Side-chain recognition between a nanobody and a glycerophosphodiester phosphodiesterase

The target was a glycerophosphodiester phosphodiesterase from the TACK group, or possibly one domain of it: MVFVIGHRGAKAYEPENTLRSLARALTFGVDAVEVDVRACKDGALVVIHDETVDRTTNGKGKVKDLTLNQLKRLDAGMGEKIPLLSEVLDFVKGKSMLLIEIKEKGIEDRVVKEVIDRDMLGDVVFISFYHTSIAKVKDLAPKSKTGIIFTCEPVDPADLAVKAKAEVLLPSYMTLTEHVVKKAHEKGLMVYTWVLNKPEEIIAALELGVDGFASDKPDLAVKYAKKQRTLLTW

The starting binder was a nanobody: DVQLQASGGGSVQAGGSLRLSCVASQNFNSKSEWGWYRQVPGSQRERVALIVWEFTSSAGSVEGRFTISRDNAKNSIYLQMNNLKPEDSAVYYCRANDRGPYWGQGTQVTVSS

The site comprised target Leu19, Arg20, Ala23, Arg24, Leu26, Thr27, Phe91 and Lys226 in helices, with Glu14, Glu80, Lys93, Gly94 and Lys95 in loops. The nanobody, numbered sequentially along its chain, laid CDR2 across the helical stretch from Leu19 to Thr27, while CDR1 reached target Lys95 and CDR3 met target Gly94. All structures, and all verdicts on whether binding rose, fell or held steady, came from computation rather than measurement. Each step was compared with the working design, the best obtained up to that point.

The first step combined Phe55 to Tyr in CDR2 with Asn97 to Trp and Arg99 to Lys in CDR3, and was predicted to be severely damaging. Phe55 had rested against target Glu14, Arg20, Ala23, Arg24 and Thr27, and Asn97 had formed a hydrogen bond to the backbone of target Gly94; Arg99 had no lasting contact. The variant could not be placed reliably on the target. An added hydroxyl or a bulky indole may have fitted poorly, but the effects could not be separated.

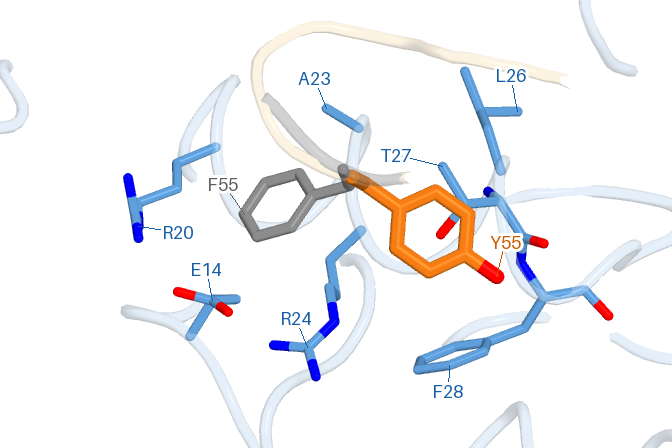
Phe55 to Tyr, overlaid on the earlier pose near target Glu14, Arg20, Ala23, Arg24 and Thr27, with the old side chain gray, the new one orange and target residues blue. In every panel, a dashed line is a polar contact in that particular model; the text counts only contacts that most of the models share.

Glu33 to Asp, in CDR1, made the nanobody less likely to bind, by the model. Glu33 had lain against target Lys95, and no dependable pose emerged with Asp. Since the charge was conserved, the extra methylene of glutamate was probably needed for reach or packing.

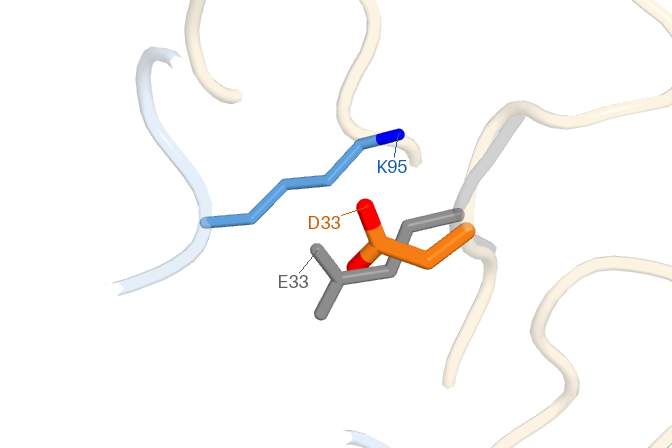
Glu33 to Asp, shown with target Lys95.

Lys31 to Gly in CDR1, Val52 to Asn and Arg99 to Gln were together computed to be highly unfavorable. Lys31 had only grazed target Phe91, whereas Val52, in CDR2, had nestled against target Ala23, Leu26 and Thr27. The variant's position was left uncertain. Putting an amide on this largely nonpolar patch was a plausible cause, though it was not tested alone.

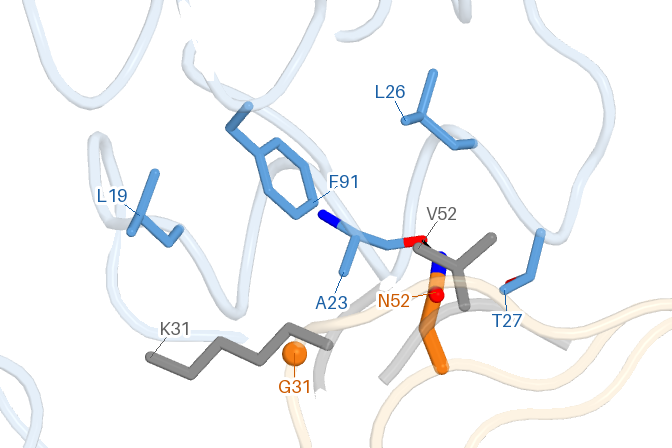
Val52 to Asn and Lys31 to Gly, with target Ala23, Leu26, Thr27 and Phe91.

With Glu54 to Ile, in CDR2, the nanobody was predicted to bind more weakly. Glu54 had formed a salt bridge with target Arg20, which isoleucine merely brushed. The pose shifted: binder Lys31 settled on target Phe91 and binder Leu50 on target Thr27, while Asn97 lost its packing on target Gly94. The new contacts apparently did not repay the lost charge pair.

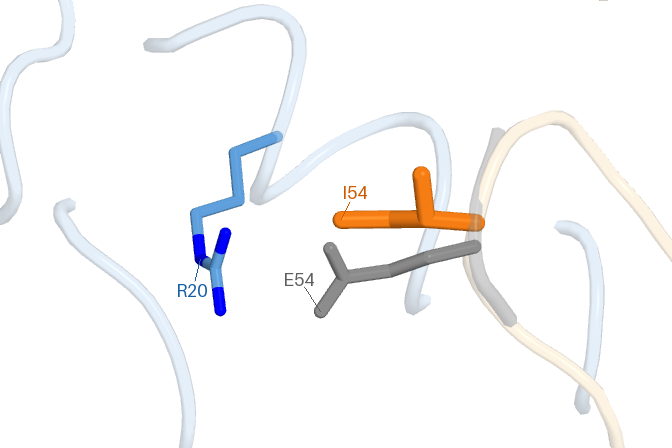
Glu54 to Ile, beside target Arg20.

The next step made Val52 to Ile, Phe55 to Glu and Thr56 to Arg, all in CDR2, and left the nanobody far less likely to bind, by the model. No convincing complex was obtained. Thr56 had scarcely met target Thr27, and isoleucine preserved the nonpolar character of Val52. Suspicion therefore fell chiefly on exchanging the broadly packed Phe55 ring for a carboxylate, which may also have been repelled by target Glu14.

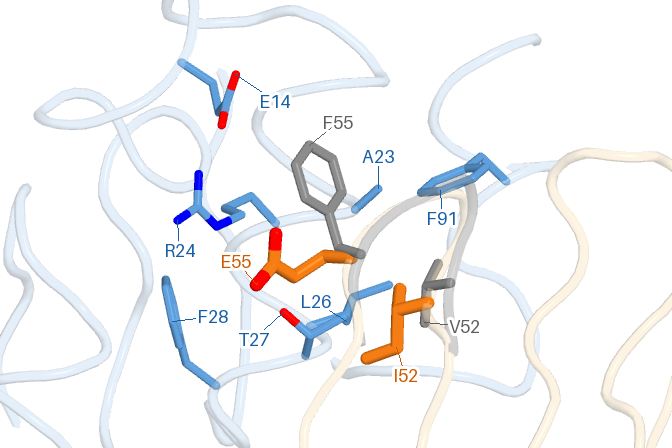
Phe55 to Glu and Val52 to Ile, overlaid on the earlier pose with target Glu14, Ala23, Arg24, Leu26 and Thr27.

Trp53 to Phe and Ser57 to Thr in CDR2, with Arg95 to Lys in CDR3, were predicted to be tolerated, with little net change. Trp53 had covered target Leu19, Arg20, Ala23 and Glu80; phenylalanine traded Glu80 for Phe91. Thr57 lost the hydrogen bond serine had made to the backbone of target Thr27, and the binder's new Lys95 gave up a faint contact with target Gly94. Binder Val52 also withdrew from target Leu26 and Thr27, and Asn97 moved its packing from target Gly94 to Lys95. Gains and losses seemed to cancel, and the starting sequence remained the working design.

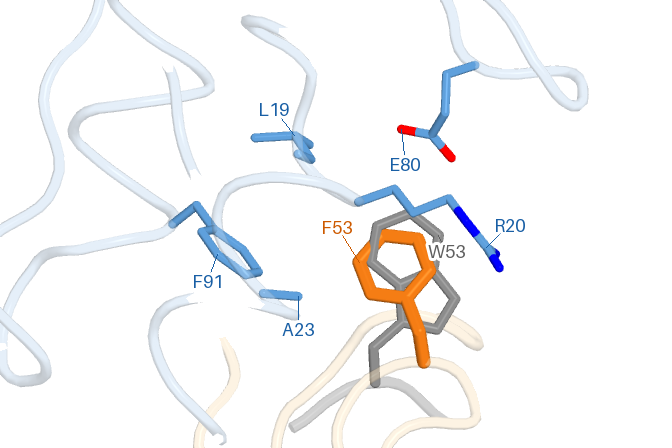
Trp53 to Phe, among target Leu19, Arg20, Ala23, Glu80 and Phe91.

Ser57 to Gly was computed to be favorable and entered the working design. Glycine surrendered both the hydrogen bond and the packing at target Thr27, retaining only a light touch, but binder Leu50 now rested on that threonine. The extra room or backbone freedom may have let CDR2 seat itself better, a benefit that evidently outweighed the hydrogen bond.

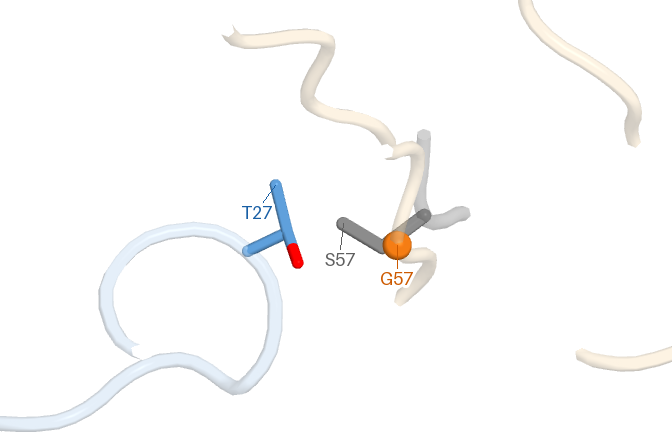
Ser57 to Gly, next to target Thr27.

Phe55 to Tyr, Thr56 to Ile and Ala59 to Val, all in CDR2, were jointly predicted to be very damaging. Thr56 had been marginal to the interface and Ala59 had made no steady contact, yet the variant found no reliable pose. Tyr55 had now appeared with different companions and the same result, suggesting, without proving, that its hydroxyl was poorly accommodated.

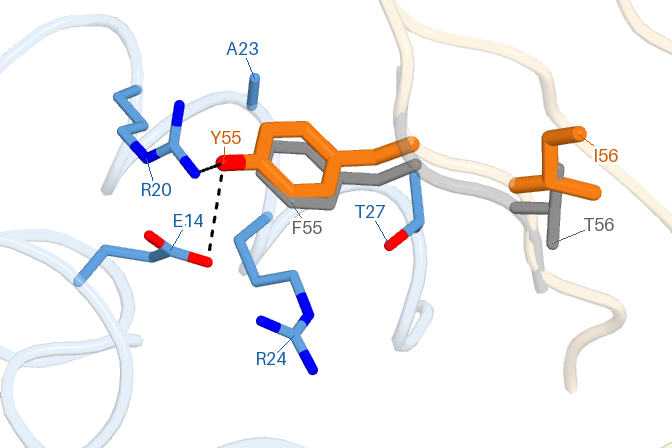
Phe55 to Tyr and Thr56 to Ile, with target Glu14, Arg20, Ala23, Arg24 and Thr27.

After Trp53 to His alone, the nanobody was much less likely to bind, by the model, and its placement became uncertain. The smaller, more polar imidazole probably could not reproduce the packing of tryptophan on target Leu19, Arg20 and Ala23, as phenylalanine had, and offered no dependable charge for target Glu80 in return.

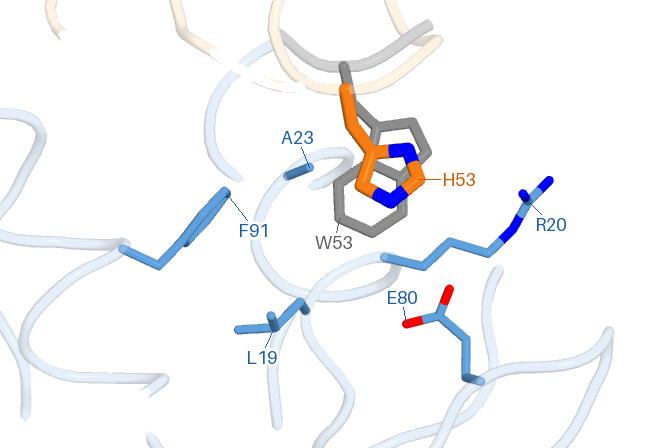
Trp53 to His, among target Leu19, Arg20, Ala23, Glu80 and Phe91.

The pairing of Phe55 to Trp with Thr56 to His was computed to be strongly unfavorable. No trustworthy arrangement remained to show new contacts. The indole may have been too large for the place Phe55 had filled among target Arg20, Ala23, Arg24 and Thr27, although histidine could have contributed.

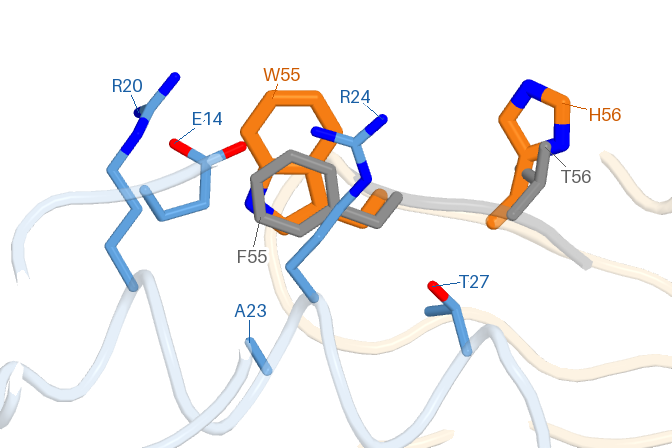
Phe55 to Trp and Thr56 to His, with target Glu14, Arg20, Ala23, Arg24 and Thr27.

With Trp53 to Arg and Asn97 to Met, the nanobody was predicted to bind more tightly, and both replacements were carried forward. Arg53 formed a salt bridge with target Glu80, where tryptophan had only packed, and lay against target Arg20, Ala23 and Phe91, despite sharing the charge of Arg20. Met97 kept the packing on target Gly94 without the hydrogen bond, and binder Leu50 eased away from target Thr27. Arginine plausibly supplied both the reach and the charge that histidine lacked, but neither replacement could be credited alone.

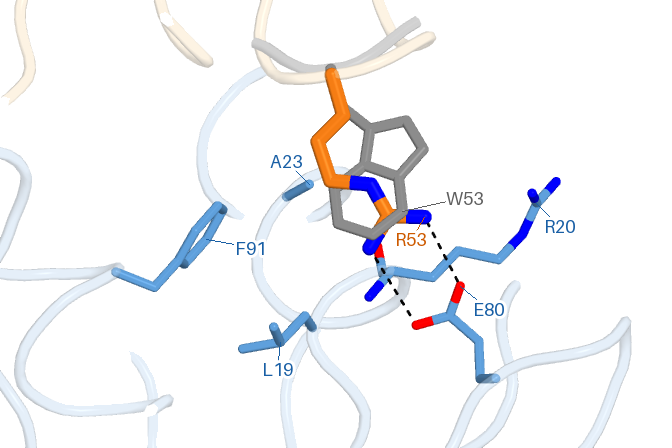
Trp53 to Arg, shown with target Arg20, Ala23, Glu80 and Phe91.

Leu50 to Asn and Phe55 to Ile, both in CDR2, were predicted to be deeply damaging, and the modelled complex lost its definition. Leu50 had been in only light contact with target Leu26 and Thr27. Branched isoleucine may have been unable to span the surface covered by the flat Phe55 ring, though the new amide at position 50 could also have been costly.

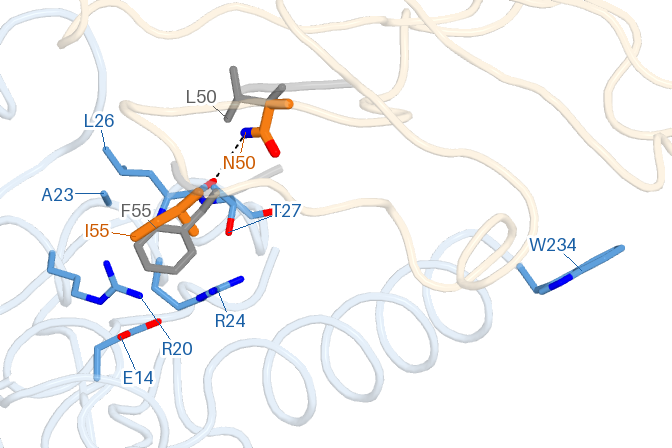
Phe55 to Ile and Leu50 to Asn, with target Arg20, Ala23, Arg24, Leu26 and Thr27.

Gly57 to Asn was computed to be markedly unfavorable. Where glycine had hardly touched the target, asparagine hydrogen-bonded to the backbone of target Thr27 and pressed against it and target Phe28. Binder Leu50 regained its packing on Thr27, and the pose shifted. These added contacts did not explain the result; the side chain may have pushed CDR2 out of a better position.

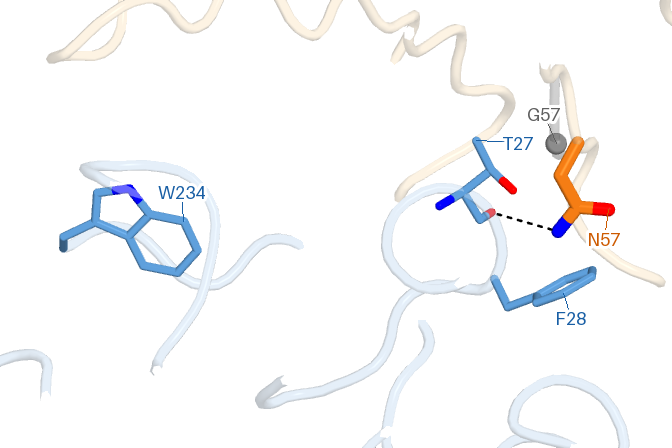
Gly57 to Asn, near target Thr27, Phe28 and Trp234.

Ser32 to Asp, in CDR1, was predicted to be advantageous and joined the working design. A hydrogen bond from serine to target Lys95 became a salt bridge, while binder Val52 lost its packing on target Leu26. Because this replacement was made alone, the gain belonged to it, most likely through the pairing of opposite charges.

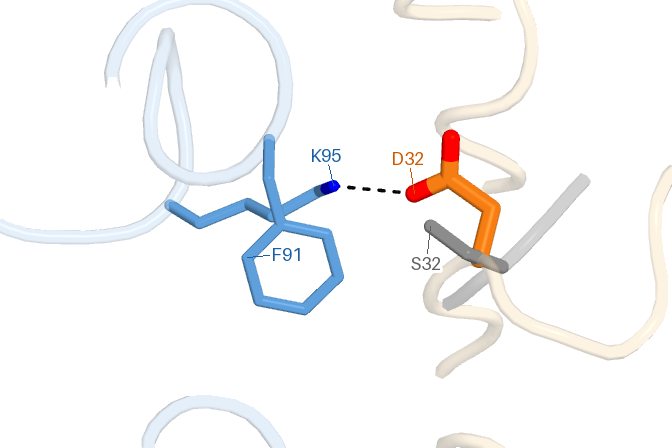
Ser32 to Asp, with target Phe91 and Lys95.

Phe55 to Asn left the nanobody far less likely to bind, by the model, with no credible pose. This step isolated position 55. A small polar amide presumably could not replace the ring's packing against target Ala23, Thr27 and the long side chains of Glu14, Arg20 and Arg24. Together with the earlier variants, it pointed to a need for the size, shape and nonpolar surface of phenylalanine.

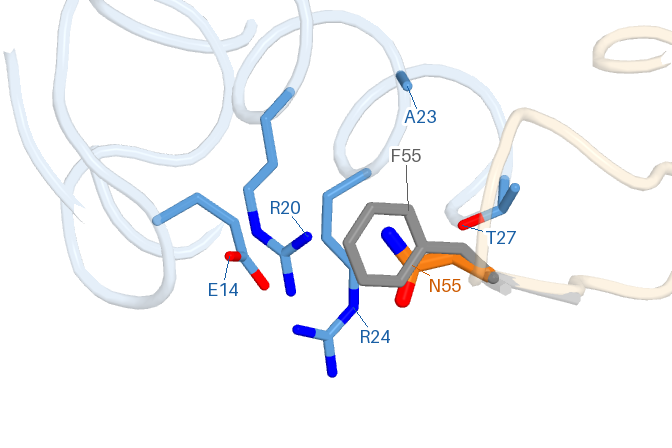
Phe55 to Asn, overlaid on the earlier pose with target Glu14, Arg20, Ala23, Arg24 and Thr27.

Phe28 to Ile in CDR1, with Val52 to Ile and Ser58 to Tyr in CDR2, made the nanobody more likely to bind, by the model, and all were retained. Ile52 kept valine's contacts with target Ala23, Thr27 and Phe91 and recovered Leu26. Binder position 28 stayed clear of the target, and Tyr58, like serine, only skimmed target Thr27. Binder Arg95 lost a hydrogen bond to the backbone of target Gly94. Fuller packing at position 52 was the likeliest, though unproven, explanation, implying that the earlier Ile52 variant had suffered from its other replacements.

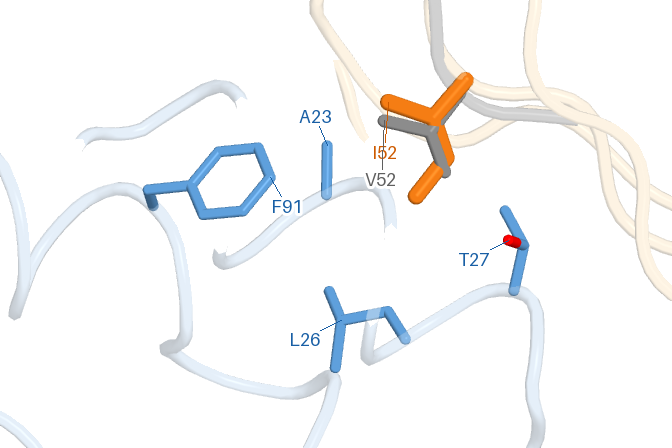
Val52 to Ile, against target Ala23, Leu26, Thr27 and Phe91.

This design was the best overall, with a confidently modelled interface, and was predicted to bind much more tightly than the start. It carried Ile28, Asp32, Ile52, Arg53, Gly57, Tyr58 and Met97: DVQLQASGGGSVQAGGSLRLSCVASQNINSKDEWGWYRQVPGSQRERVALIIREFTGYAGSVEGRFTISRDNAKNSIYLQMNNLKPEDSAVYYCRAMDRGPYWGQGTQVTVSS

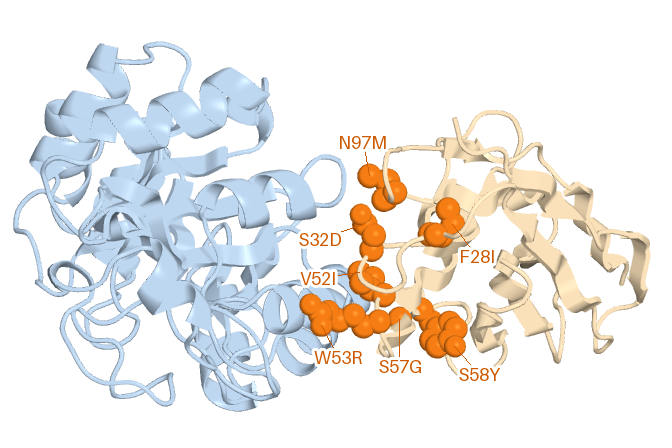
The whole final complex, with the target pale blue, the binder pale orange and side chains differing from the start as orange spheres.

The predictions favored a nonpolar CDR2 core: phenylalanine at binder position 55, spread over the helix around target Ala23, and an aliphatic residue at 52, isoleucine in the best design, against target Ala23, Leu26, Thr27 and Phe91. Around it they favored matched charges, with Glu54 facing target Arg20, Arg53 reaching target Glu80, and Asp32 and Glu33 attending target Lys95. Glycine suited position 57, and methionine at 97 was compatible with packing on target Gly94 and Lys95. The changes to avoid, by the model, were shortening Glu33, removing the charge of Glu54, placing histidine at 53 or asparagine at 57, and above all replacing Phe55, since every variant lacking it was computed to be far less likely to bind.